Q: The target is a Fis family transcriptional regulator: MKKTVKKLDNNVVKALTLACETAKDWDIGFEWLTHSARYDHFPGSLMVTCVFNIDAEVSQAEQQGDDKRMRQLIQQQLLKAGIRLKDSRHHVRFDSEESCLREDNGNWQQRLTRLVG

The starting binder is a nanobody, numbered sequentially along its chain: DVQLVESGGGLVQPGGSLRLSCAASGFTSSIKTMGWFRQAPGKEREFIGAIFVSNGGRFYAVSEWGRFTISRDNSKNTLYLQMNSLRPEDTAVYYCAASLTSRPARAEAYDYWGQGTLVTVSS

Predicted complex (target, then binder):
Amino acid sequence: MKKTVKKLDNNVVKALTLACETAKDWDIGFEWLTHSARYDHFPGSLMVTCVFNIDAEVSQAEQQGDDKRMRQLIQQQLLKAGIRLKDSRHHVRFDSEESCLREDNGNWQQRLTRLVG
Amino acid sequence: DVQLVESGGGLVQPGGSLRLSCAASGFTSSIKTMGWFRQAPGKEREFIGAIFVSNGGRFYAVSEWGRFTISRDNSKNTLYLQMNSLRPEDTAVYYCAASLTSRPARAEAYDYWGQGTLVTVSS
């Protein structure tokens, strides 16, 4: 990873760290996250995947608006880190271990490549 | 016949920092994921975070975010855990683990485990 790309990636990690510090207190079943980006098409290619244990937790978060709340939080923290997203709906997705097990036999590398690119 | 050796544990005061290292040796070409877990006395082993070997993608448990950072040196086959702002509740045995699969957050998916390094946070 080139030094410039490494610095930009570290800024993303810092922003997501601050977002997680806020979101962990919401107690919504959010277990872990990851991000991916192609730094030759940044920030347009940035995708944050927020992972829950089961599909029902994802559905509940969507029903209660916690998905919109999470997208707004992530967008705000990225902006503070100098990363402007036009539309957070294109940059934050929600997933589950249950879906990955069912659809990709638990293989997150395969699933993220297929769904995020 | 992958071997994982943790180092860097020890006694540290609250608010302090430690950097743990995990050296991987043996037939490491099949490893897809490396991760950190910890286990406090009387508790189940907790996921801290992981990294995909192929692309450096990083995965972090939400409950431990903010204070811990995972990184990897590909040239040395070494995984690191930087721990900052340590608290007494961070006292645990810290384990490095490696998986032949890409399921980063589930301990049962990890095929190789280090012996652990003790971190004690106390006044």

A: Every structure and outcome here is computed, and none comes from measurement.

Q: In the first round, do the binder replacements F59V, S102L and P104M enhance binding?

A: No, predicted binding is greatly diminished. In the parent sequence, F59 rests against target W32, T34 and L112, S102 hydrogen-bonds to target W108 and Q109, and P104 touches target W32 and W108. The variant has no reliable pose, and no single replacement can be blamed.

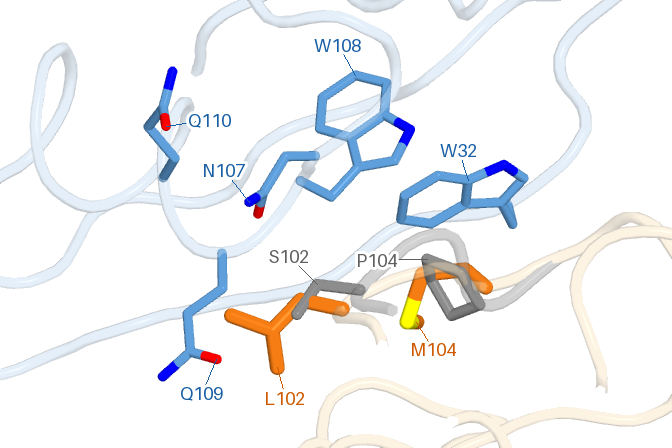
S102L and P104M laid onto the parent pose, with old side chains gray, new ones orange, and target residues, including W32, W108 and Q109, blue. These views use one predicted model apiece and draw its polar contacts as dashes; the text goes by what most predictions agree on, which may be fewer bonds.

Q: What happens to binding with R106N, in CDR3?

A: It likely goes down. R106 forms a salt bridge with target E31, hydrogen-bonds to N53 and touches E97. Short, neutral asparagine may not reach this acidic patch, though its placement is uncertain.

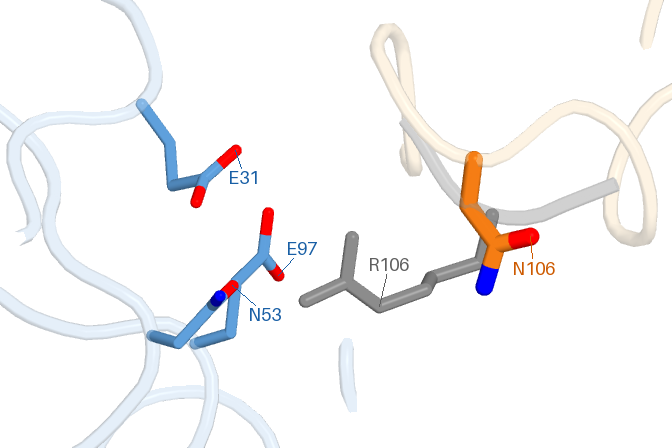
R106N beside target E31, N53 and E97.

Q: Is the combination of R58N, F59M and S102W affinity-enhancing, reducing or neutral?

A: Strongly affinity-reducing in the prediction, with no dependable pose. It removes the charge that pairs R58 with target D9, takes away the F59 ring and adds bulk near target Q109. Any of these could contribute.

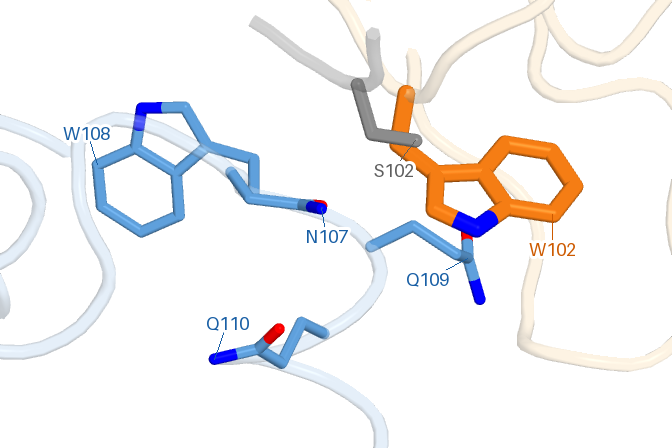
S102W near target N107, W108 and Q109.

Q: True or false: a variant with F52L, R103N and R106Q binds about as well as the parent sequence?

A: False; it is predicted to bind far worse. F52 lies against target W108 and Q109, while R103 only grazes the target. Losing the F52 ring and the R106 charge plausibly matters, but the variant cannot be placed with confidence.

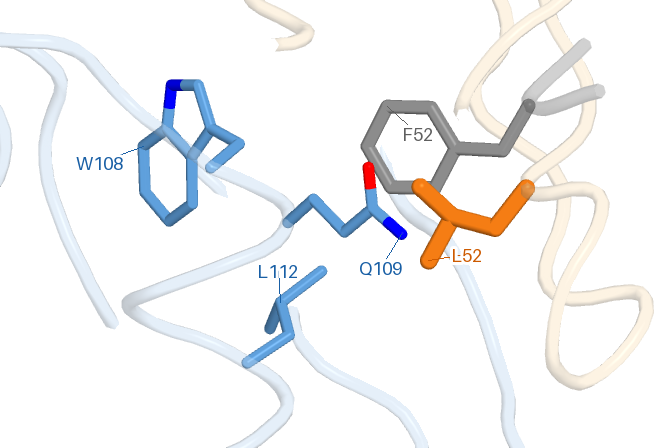
F52L beside target W108, Q109 and L112.

Q: Are F59N, R103H and R106A likely to hurt the interaction?

A: Yes, they likely hurt it badly. No clear pose emerges, but asparagine seems a poor cover for target W32 and L112, and alanine cannot make the polar contacts of R106.

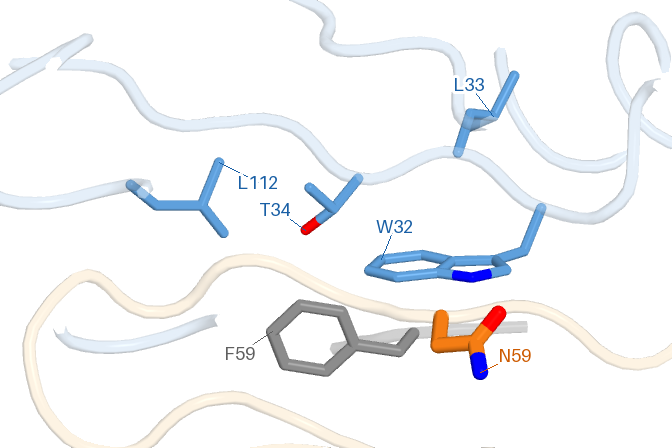
F59N near target W32, T34 and L112.

Q: Does P104I alone enhance binding?

A: No, predicted binding is diminished, and the pose is uncertain. Proline touches target W32 and W108, and its rigid ring may also hold CDR3 in a shape that isoleucine does not.

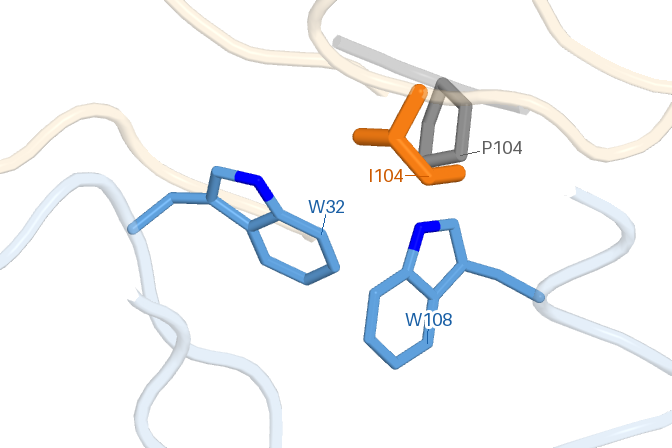
P104I beside target W32 and W108.

Q: What happens with R58L and S102Y?

A: Binding likely goes up by a large margin, and this becomes the parent sequence. L58 gives up the salt bridge to target D9 but keeps the V13 contact and a backbone hydrogen bond to T34. Y102 retains the hydrogen bonds to target W108 and Q109 and adds contact with N107, while binder R103 settles against target L101. Tyrosine's broad ring may fit this surface better, but the two replacements share the credit.

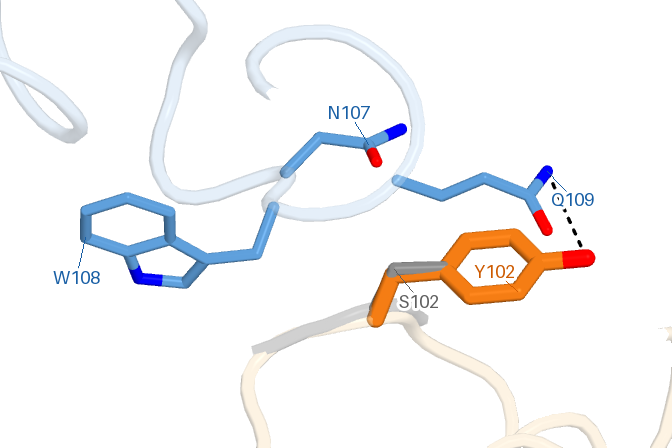
S102Y beside target N107, W108 and Q109.

Q: How would you categorise R106K?

A: As affinity-enhancing in the prediction, so it is carried forward. Lysine keeps the contacts with target N53 and E97 but loses the E31 salt bridge, so these contacts do not explain the gain. Taken with R106N, it suggests that a long, positive side chain suits this patch.

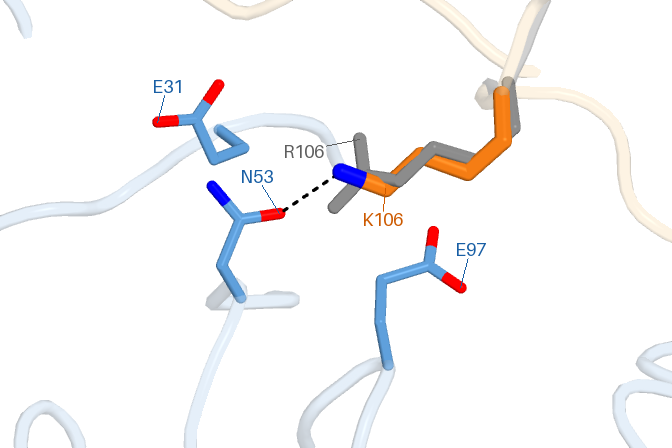
R106K near target E31, N53 and E97.

Q: True or false: L58T, A105K and K106M leave binding about equal?

A: False; modelled binding is far worse, with no trustworthy pose. Little A105 sits against target W32, where lysine may not fit, and methionine removes the positive charge beside target E97. Neither effect is separable from that of L58T.

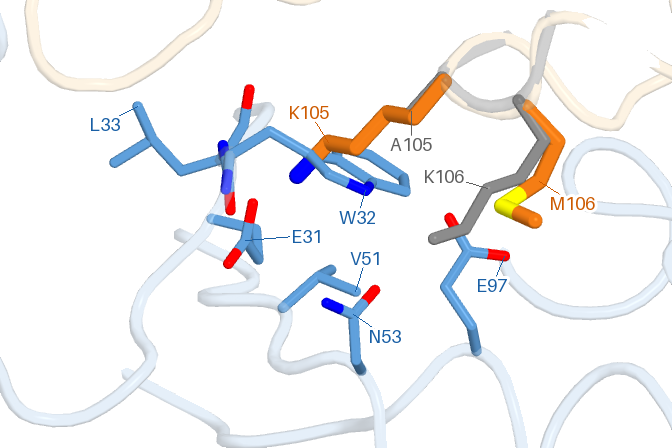
A105K and K106M laid onto the parent pose, near target E31, W32, N53 and E97.

Q: Would N55D, Y102L and K106R hurt the interaction?

A: Yes, probably severely, and the pose is unresolved. N55 only brushes target Q109. Y102L removes the ring lying on target N107 and Q109, and K106R undoes an earlier gain, so both are plausible contributors.

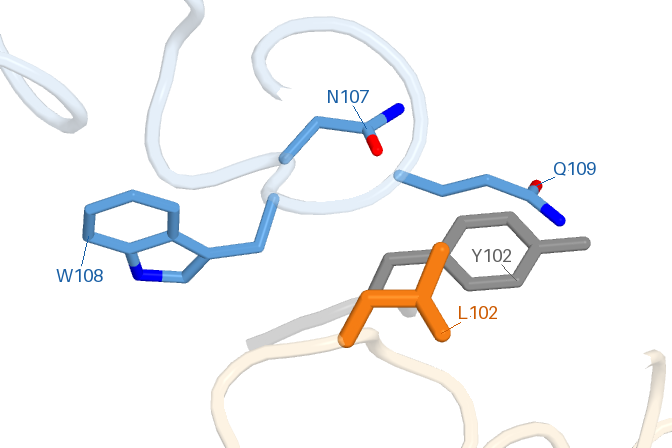
Y102L beside target N107, W108 and Q109.

Q: Is binding enhanced by S54D, G57Q and R103Q?

A: Yes, predicted binding is enhanced, and all three enter the parent sequence. Where glycine has no steady contact, Q57 hydrogen-bonds to target T34 and the H35 backbone. Binder S63 also gains a backbone hydrogen bond to target K24.

These additions may outweigh the losses: D54 drops the hydrogen bond to target Q109, K106 drops its bond to target N53, and Q103 trades a salt bridge with target E97 and contact with L101 for contact with G106.

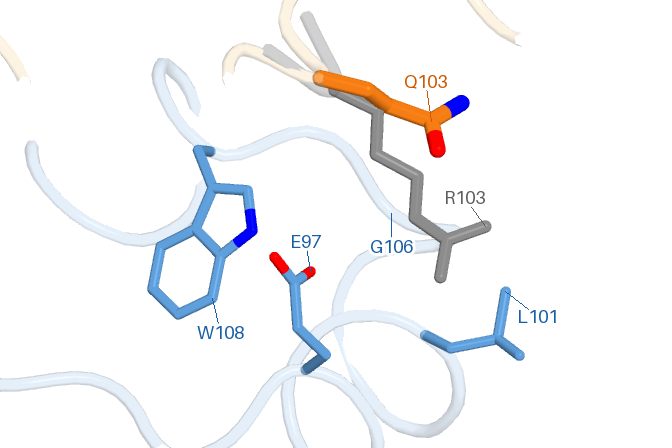
R103Q near target E97, L101, G106 and W108.

Q: What happens to binding with F59K?

A: It likely goes down sharply. Lysine still touches target W32 and T34, and even hydrogen-bonds to T34, but loses L112. The bond from binder S63 to target K24 also goes. This round isolates position 59 and suggests that a hydrogen bond cannot make up for an aromatic ring on this largely nonpolar surface.

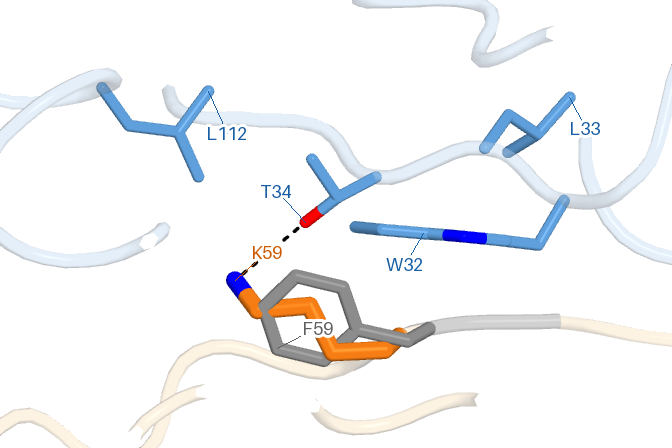
F59K beside target W32, T34 and L112.

Q: Which category fits F59Q with P104H?

A: Strongly affinity-reducing, as computed. Q59 keeps target W32 but loses T34 and L112. H104 touches both target W32 and W108, yet binder Y102 loses its backbone bond to W108, and binder V62 loses contact with W32. A new hydrogen bond from binder Y60 to target H35 apparently cannot compensate.

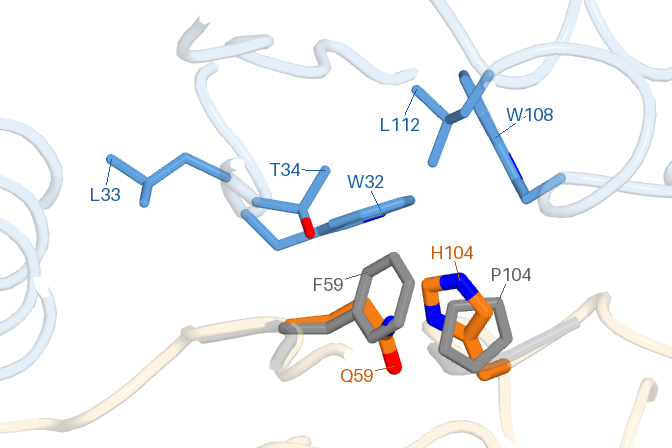
F59Q and P104H near target W32, T34, W108 and L112.

Q: True or false: the Y102H variant and the parent sequence bind about equally?

A: True, they are predicted to be about equal, and tyrosine stays. Histidine keeps the backbone bond to target W108 and contact with Q109, losing N107 but gaining a hydrogen bond to Q109. Binder W65 also picks up target C20. Either polar ring seems to serve here.

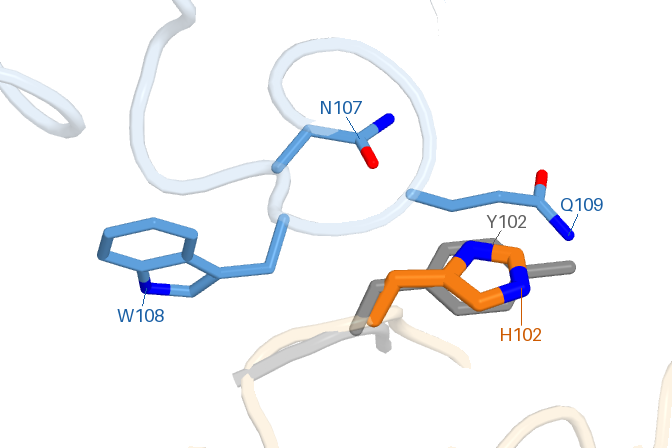
Y102H beside target N107, W108 and Q109.

Q: Are L58D and P104V likely to hurt?

A: Yes, they likely weaken the interaction. D58 keeps the backbone bond to target T34, V104 touches target W32 and W108, and binder W65 gains target L16, C20 and L33. However, binder Q57, Y60 and S63 lose their respective contacts with target H35, V13 and K24. A negative charge near target V13 and D9, or the loss of proline's rigidity, could be responsible.

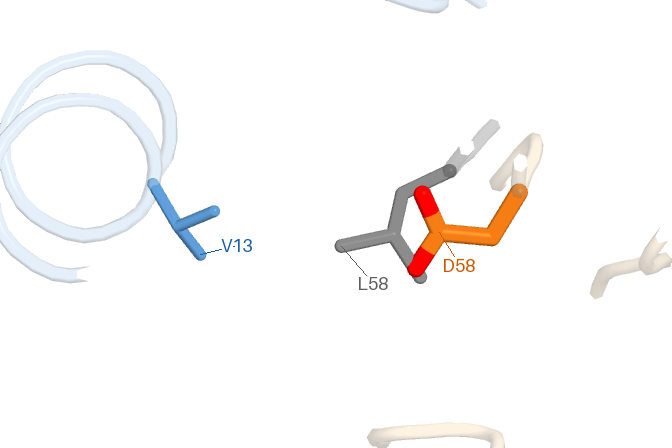
L58D near target V13.

Q: Does Q57H enhance binding?

A: No, predicted binding is diminished. Histidine keeps the hydrogen bonds to target T34 and H35, while binder N55 gains one to target Q109 and binder S63 loses its bond to target K24. The contacts do not clearly explain the drop.

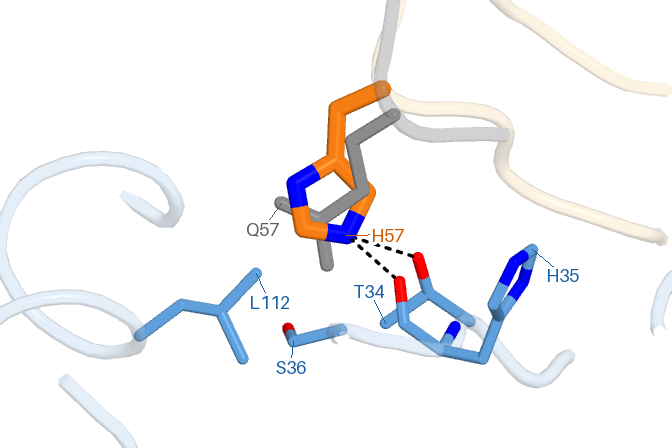
Q57H beside target T34, H35 and S36.

Q: Which design ranks best overall?

A: The one carrying S54D, G57Q, R58L, S102Y, R103Q and R106K. It has a confidently modelled interface and is predicted to bind far better than the start: DVQLVESGGGLVQPGGSLRLSCAASGFTSSIKTMGWFRQAPGKEREFIGAIFVDNGQLFYAVSEWGRFTISRDNSKNTLYLQMNSLRPEDTAVYYCAASLTYQPAKAEAYDYWGQGTLVTVSS

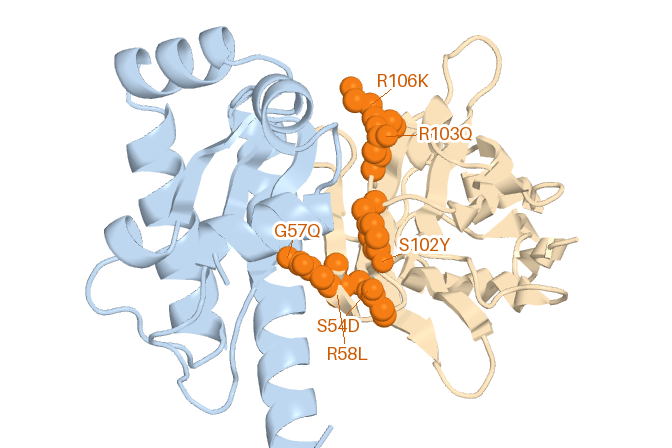
The whole final complex, with the target pale blue, the binder pale orange and side chains that differ from the start as orange spheres.

Q: What does this target want from a binder?

A: The predictions favor a binder that pairs with the target strand from E31 to H35 and also covers the region around W108 and Q109. Binder L58, Y60 and V62 make backbone hydrogen bonds along that strand, and Q57 adds polar contacts, with glutamine preferred to histidine. Phenylalanine is favored at binder position 59, spanning target W32, T34 and L112.

Around target W108, the favored binder keeps F52, has tyrosine or histidine at 102 and retains proline at 104. It also has a small alanine at 105 against target W32, and lysine at 106 beside target E97.

The predictions argue against lysine at binder position 59, isoleucine at 104 and asparagine at 106. Other departures from F59 or P104, other neutral residues at 106, aspartate at 58 and lysine at 105 also appear in poorer variants, though always alongside other replacements, so those warnings are less certain.